The site on this CDI immunity protein domain-containing protein from Gammaproteobacteria poses a problem of mixed chemistry. Its helices expose nonpolar side chains among glutamates, lysines and arginines, so a binder must cover a greasy surface while accommodating charges of both signs.

Target sequence: MDKIYNELFSQSFPSDEQLVEFALKRHGYCMDNGYYGVTYPDDLDEYEREVEGQCIPEGMLRINYWDGSENESLVSERDYLSALKNYLTRKGNKELARCLTAA

Starting antibody Fv: VH: QVQLVQSGAEVKKPGASVKVSCKGSGYTSTVNFIHWVRQAPGQRLEWIGEILILNGATKYNQKFKGRVTLTVDISASTAYMELSSLRSEDTAVYYCARLLGKDLGDIWGQGTLVTVSS VL: DVVMTQSPLSLPVTPGEPASISCRSSQSLVDDDGQNDLNWYLQKPGQSPQLLIYGASNRESGVPDRFSGSGSGTDFTLKISRVEAEDVGVYYCMQYYEDPITFGQGTKVEIK

In silico complex, binder last:
């Protein structure tokens, strides 16, 4: 998981600030034609839920990543935030990491 | 160029309140803490509290709990500090600051003198 | 609260000579990453504080290399290798290891 999260977070988009903003707003994102991204339950529209049968349980989010093939995983939002906090802390961005635990 | 610009000096009576504004310009990221720090004449710098611009989450120095309120207006890129039940020992220069920023370093407002006299 | 104690509180210097300012904390400032959560600031007359040194030993961009910070744990030092007239003002250490953030008393550096 650490390798997966590091690859997800280290892309040129979103920036570190955007990663935190999106996480706090619980807004999904994608890039590279969907090879990388994050999807929250509320990001799914009616077509995606009802026609395509997509489901993301409450408290979970979906990550997309590339490791030589396309991958999709459900992870808990708590684990995702912890991984993002650890990533930012390792980069010396402690104030930005601290934003994830405010309030 | 990123700047924090504070409201002008205030003269207040004991028991009154004061509200100091702190407007960001240049770079307006909402994923920042704004810290408030004061300096009474001849005294050390004293941290009052902090607010996360994005969601308004606050943390206060317990010394000021119950008398200080930090707020933010995201659309105006402006943070506010309100201090109530003023005493003569609250006479100080009040600063807003973005501390510990990796990309932009520290940014301090110019300071706001609040004078409390009877 | 973490108590920050600076020494000396007043430091008259002759231009061109070195200066040294001590800062001690009432507890260790080493965080979970092994970094010292201590900054040094200069407040020149009539100005807001400006950052000189972060993380005990790292010079902020644009700060002359005559300024250096050292120390770890509870004992920290700011050194100015050759004091210039523009270096006058009050120097503060600040800890951000534990809330509330606290500052030293300040060291007033002035030309004698």
């Amino acid at each position: 998981m650490d390798k997966i999260y590091n690859e997800l977070f280290s892309q040129s988009f979103p920036s570190d600030e955007q990663l935190v903003e999106f996480a706090l707003k619980r807004h999904g994102y994608c890039m590279d034609n969907g090879y990388y991204g994050v999807t929250y339950p509320d990001d799914l529209d009616e077509y995606e839920r009802e026609v395509e049968g997509q489901c993301i349980p409450e408290g979970m989010l979906r990550i997309n990543y590339w490791d030589g093939s396309e991958n999709e995983s459900l992870v808990s939002e708590r684990d995702y935030l912890s991984a993002l906090k650890n990533y930012l802390t390792r980069k010396g961005n402690k104030e930005l990491a601290r934003c994830l635990t405010a309030a | 160029q990123v700047q924090l610009v504070q409201s002008g000096a205030e003269v207040k009576k004991p028991g009154a309140s004061v509200k100091v504004s702190c407007k960001g310009s240049g770079y307006t990221s909402t994923v920042n803490f704004i810290h408030w720090v004061r300096q009474a004449p001849g005294q050390r710098l004293e941290w009052i509290g902090e607010i996360l611009i994005l969601n308004g989450a606050t943390k206060y120095n317990q010394k000021f709990k119950g008398r200080v309120t930090l707020t933010v207006d995201i659309s105006a890129s402006t943070a506010y500090m309100e201090l109530s039940s003023l005493r003569s020992e609250d006479t100080a220069v009040y600063y807003c600051a973005r501390l510990l920023g990796k990309d932009l370093g520290d940014i301090w407002g110019q300071g706001t003198l609040v004078t409390v006299s009877s | 609260d973490v108590v920050m104690t600076q020494s000396p509180l007043s430091l008259p210097v002759t231009p061109g000579e070195p200066a040294s300012i001590s800062c001690r904390s009432s507890q260790s400032l080493v965080d979970d990453d092994g970094q010292n959560d201590l900054n040094w600031y200069l407040q020149k007359p009539g100005q807001s504080p400006q950052l000189l040194i972060y993380g005990a030993s790292n010079r902020e961009s644009g700060v002359p290399d005559r300024f250096s910070g050292s120390g770890s744990g509870t004992d920290f030092t700011l050194k100015i290798s050759r004091v210039e007239a523009e270096d006058v003002g009050v120097y503060y250490c600040m800890q951000y290891y534990e809330d509330p953030i606290t500052f030293g008393q300040g060291t007033k550096v002035e030309i004698k």

HC and LC mark the binder's heavy and light chains, and numbering is sequential along each chain. Every structure, and every verdict on whether binding rises, falls or holds, is computed rather than measured. Each variant is compared with the parent sequence, the best design so far.

## HC F33L

HC F33, in CDR-H1, lies against target E95, R98, C99 and A102. Once HC F33L is adopted, the binder is predicted to bind far more tightly. Leucine keeps all but A102. Nearby, HC L52 reaches target L24 and HC T30 hydrogen-bonds to target E21, while HC Y27 loses its bond to target E17. The smaller side chain may let the loops settle better against the helices. This variant becomes the parent sequence.

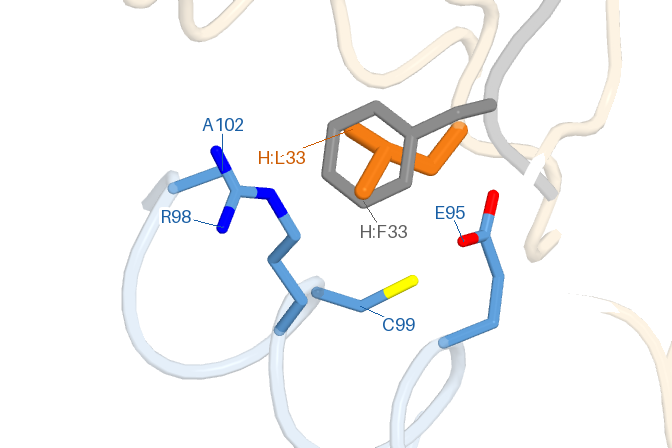
HC F33L beside target E95, R98, C99 and A102, with the old side chain gray, the new one orange and target residues blue. Each close-up shows one of several predicted models, with close polar atoms joined by dashes; some don't hold up in repeat predictions, and the text doesn't count them.

## HC T28R and HC E50Y

HC T28 in CDR-H1 has no steady target contact, while HC E50 in CDR-H2 forms a salt bridge with target R98. Were the binder to take on both substitutions, the expected result would be a large loss of binding. The new arginine finds no partner, and the tyrosine touches target A102. Losing the salt bridge is the likeliest cause, though neither substitution is tested alone.

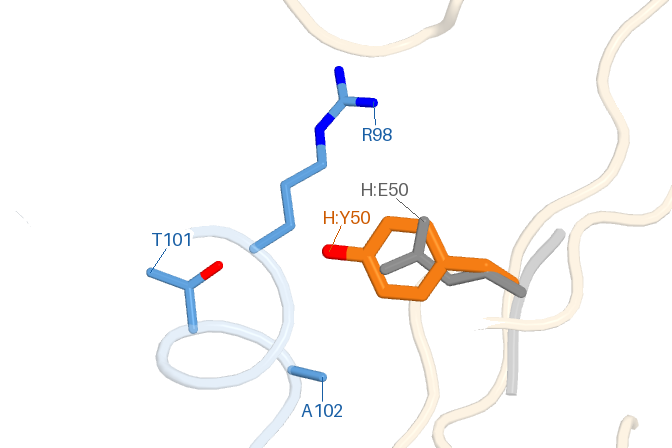
HC E50Y with target R98, T101 and A102.

## HC V31T

HC V31, in CDR-H1, rests on target V20, E21 and C99. Adding HC V31T to the binder should make binding weaker in the model. Threonine keeps V20 and E21 but loses C99, and HC L52 leaves target L24. Since the size hardly changes, the hydroxyl probably suits this largely nonpolar patch less well than a methyl group.

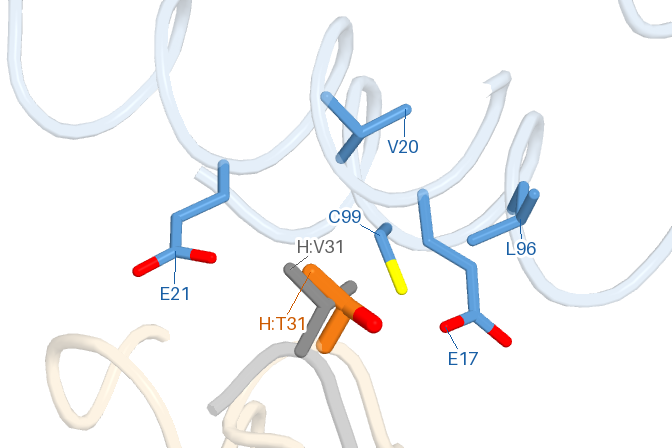
HC V31T with target E17, V20, E21, L96 and C99.

## HC L52Y

HC L52, in CDR-H2, covers target L24 and C99. With tyrosine tried here, binding drops sharply, per the model. The ring touches the same pair, but HC V31 loses target V20 and E21, while HC N32 gains hydrogen bonds to target E95. The added bulk seems to displace CDR-H1.

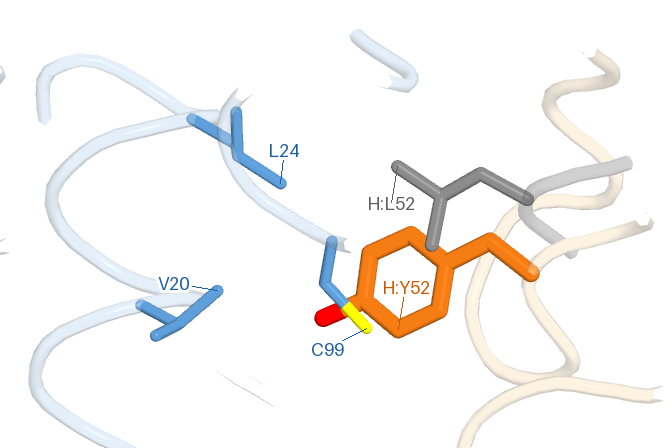
HC L52Y with target V20, L24 and C99.

## HC V31K and HC L100M

HC V31 touches target V20, E21 and C99. HC L100, in CDR-H3, lies along target K94 and E95, with a backbone hydrogen bond to the latter. Against the parent sequence, this variant is predicted to bind far more weakly. The model cannot place it reliably, so contacts offer no explanation. A charge on the nonpolar patch is one plausible cost, but methionine may contribute.

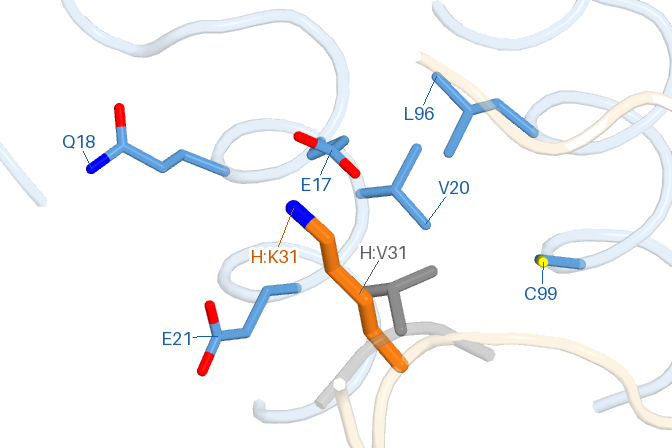
HC V31K laid onto the parent sequence's pose, with target E17, Q18, V20, E21, L96 and C99.

## HC L33H and LC Y96D

HC L33 meets target E95, R98 and C99, and LC Y96, in CDR-L3, leans on target K94. With these substitutions, the binder's modelled hold loosens greatly. Histidine hydrogen-bonds to target E95 and aspartate pairs with target K94, yet HC L100 loses its packing against both. The new polar bonds may not repay that loss and the cost of shedding water.

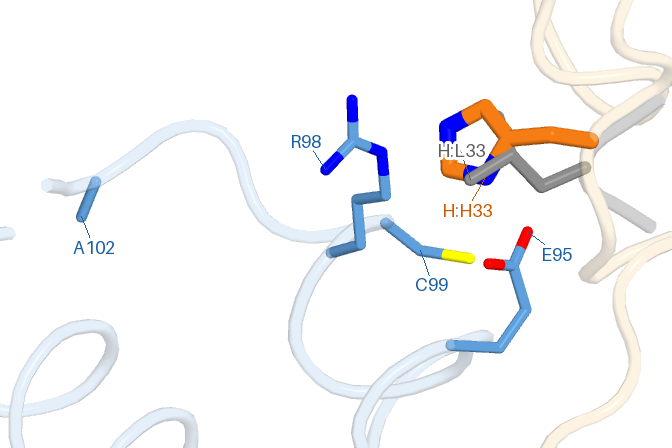
HC L33H with target E95, R98, C99 and A102.

## HC L100K and LC D37H

HC L100 lies along target K94 and E95, and LC D37, in CDR-L1, forms a salt bridge with that K94. With both replaced, the binder is expected to bind more loosely. The new lysine only grazes target E95, without the backbone hydrogen bond, and histidine touches target K94 without a salt bridge. Either loss could be responsible.

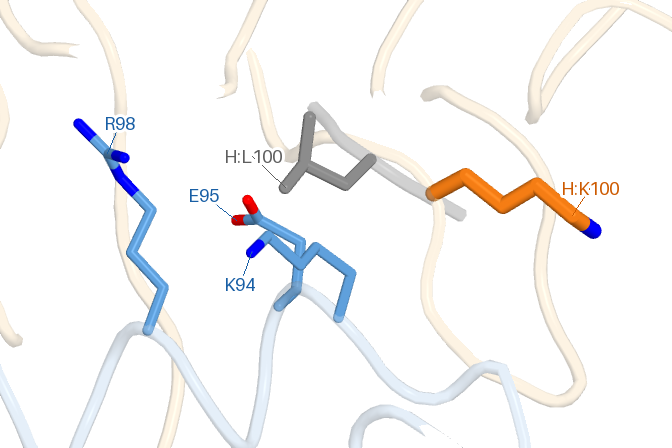
HC L100K with target K94, E95 and R98.

## LC D99T

LC D99, in CDR-L3, forms a salt bridge with target R98. Were the binder to take on LC D99T, the predicted result would be a large loss of binding. Threonine hardly reaches the arginine, and HC E50 loses its packing there too. This single substitution suggests that target R98 needs its light-chain acid even with HC E50 present.

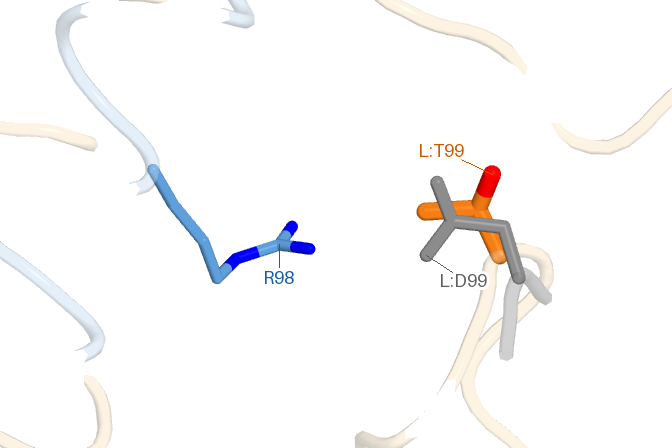
LC D99T with target R98.

## HC G101S and LC I101F

HC G101 in CDR-H3 only brushes target E95, as LC I101 in CDR-L3 does target R98. Adding these substitutions is expected to make binding tighter. Serine hydrogen-bonds to target E95, and phenylalanine lies against target R98, a pairing that generally suits an aromatic ring. HC K59 also gains a hydrogen bond to target T101. Either substitution may carry the benefit, and both enter the parent sequence.

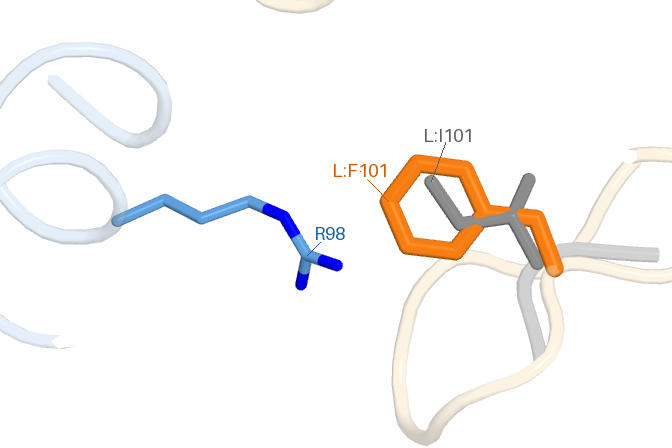
LC I101F with target R98.

## LC D32S

LC D32, in CDR-L1, makes no lasting contact with the target. With serine tried here, binding holds about steady, per the model. Serine finds no partner either, which probably explains the indifference. The parent sequence keeps aspartate.

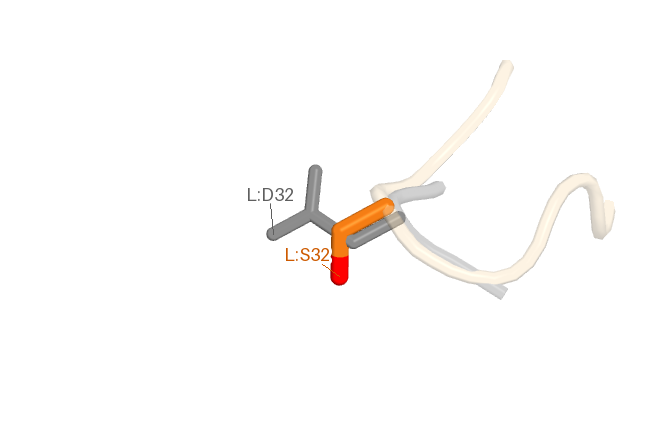
LC D32S, with no target residue close enough to draw.

## HC V31P and HC L52I

HC V31 now touches target V20, E21, L96 and C99, and HC L52 touches target C99 and A102. Set against the parent sequence, the variant is computed to bind more weakly. Proline trades C99 for target E17, isoleucine loses A102, and the bond from HC K59 to target T101 disappears. Both replacements are nonpolar, so shape or backbone constraint is the likely problem.

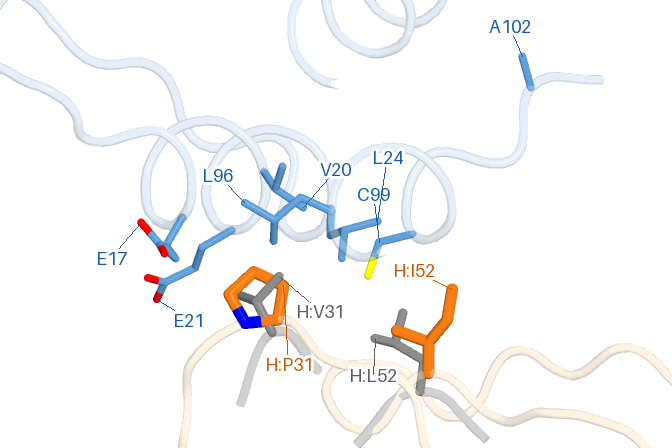
HC V31P and HC L52I with target E17, V20, E21, L24, L96, C99 and A102.

## HC N32Y and LC D37W

HC N32, in CDR-H1, skims target E95 and C99, while LC D37 forms its salt bridge with target K94. With these substitutions, the binder's predicted hold tightens. Tryptophan spreads over target T89 and K94, and LC Y96 gains a hydrogen bond to that lysine, although its salt bridges with LC D37 and LC D31 both go. The new tyrosine remains peripheral, so tryptophan's broad face is the likelier contributor, though its effect is not isolated. Both enter the parent sequence.

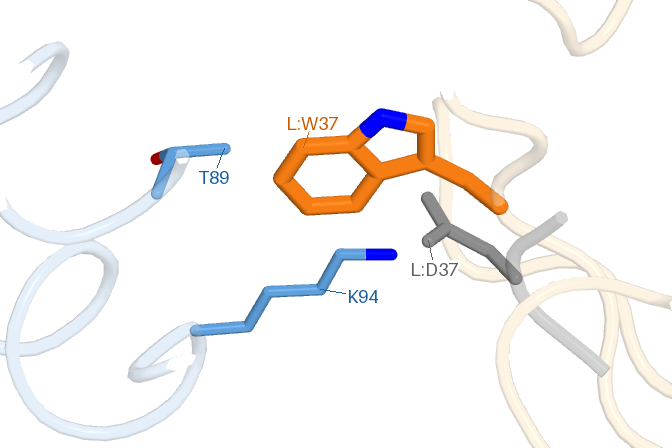
LC D37W with target T89 and K94.

## HC L33I and HC L54N

HC L33 sits against target R98 and C99, and HC L54, in CDR-H2, against target L24. Once both are replaced, the binder is modelled to bind more loosely. The new residues keep the same partners, and LC Q35 even adds a hydrogen bond to target K94, so the contacts do not explain the result. Altered branching, or a polar amide against a leucine, may be the cost.

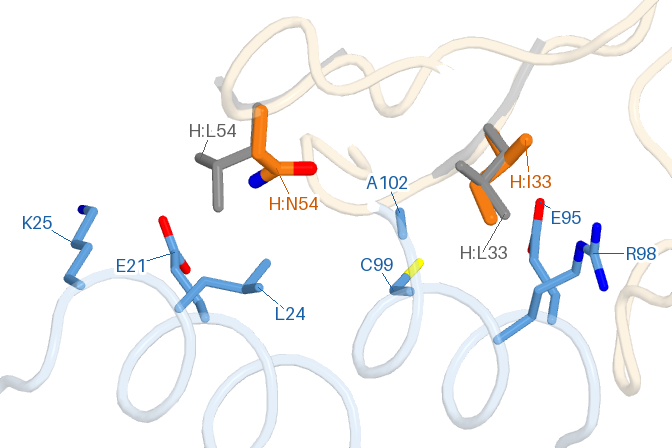
HC L33I and HC L54N with target L24, R98, C99 and their neighbors.

## HC L54V and LC F101I

HC L54 covers target L24, and LC F101 lies against target R98. Were the binder to take on this pair, the computed result would be a loss of binding. The shorter valine scarcely reaches L24, isoleucine still touches R98, and HC S29 loses a hydrogen bond to target E17. Reduced reach, the missing ring or both may be responsible.

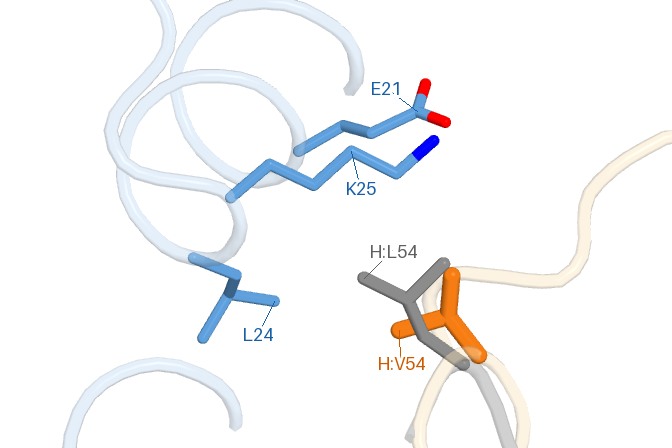
HC L54V with target E21, L24 and K25.

## HC A57F and HC S101F

HC A57, in CDR-H2, touches target A102, while HC S101 now only grazes target E95. Adding both phenylalanines should leave predicted binding about the same. Each keeps its predecessor's contact, and HC L33 gains a backbone hydrogen bond to target E95. These positions seem to have room for bulk but little use for it. The parent sequence is unchanged.

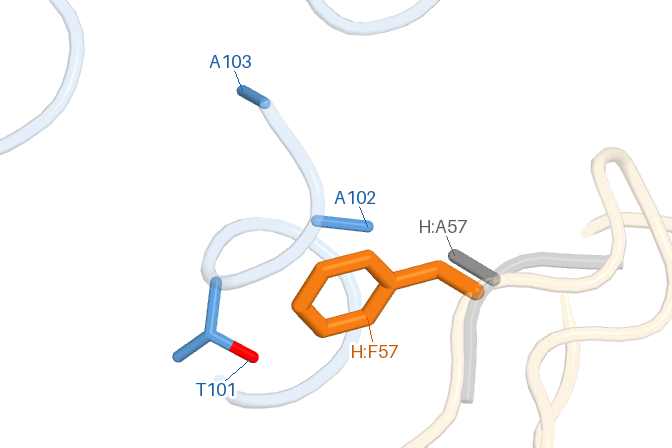
HC A57F with target T101, A102 and A103.

## The resulting design

The best design carries HC N32Y, HC F33L, HC G101S, LC D37W and LC I101F, and is predicted to bind far more tightly than the start, with a confidently modelled interface.

Final sequence: VH: QVQLVQSGAEVKKPGASVKVSCKGSGYTSTVYLIHWVRQAPGQRLEWIGEILILNGATKYNQKFKGRVTLTVDISASTAYMELSSLRSEDTAVYYCARLLSKDLGDIWGQGTLVTVSS VL: DVVMTQSPLSLPVTPGEPASISCRSSQSLVDDDGQNWLNWYLQKPGQSPQLLIYGASNRESGVPDRFSGSGSGTDFTLKISRVEAEDVGVYYCMQYYEDPFTFGQGTKVEIK

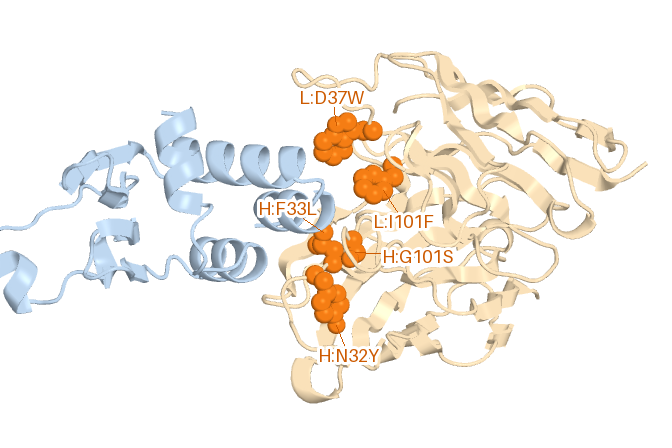
The final complex, with the target pale blue, the binder pale orange and side chains that differ from the start as orange spheres.

## What this target wants

The predictions favor surrounding target R98 with two acids, HC E50 and LC D99, and an aromatic ring, LC F101. Of these, only LC D99 is tested alone. Over target V20, L24, L96 and C99, they favor medium-sized aliphatic side chains: HC V31, HC L33, HC L52 and HC L54. Around target T89, K94 and E95, they favor packing from HC L100, LC W37 and LC Y96, and a salt bridge to that lysine appears dispensable.

They disfavor removing either acid beside target R98, placing aromatic rings at HC positions 33 or 52, and making the aliphatic contacts polar, even when new hydrogen bonds form. LC position 32 and HC positions 57 and 101 look tolerant, although much of the evidence comes from paired substitutions.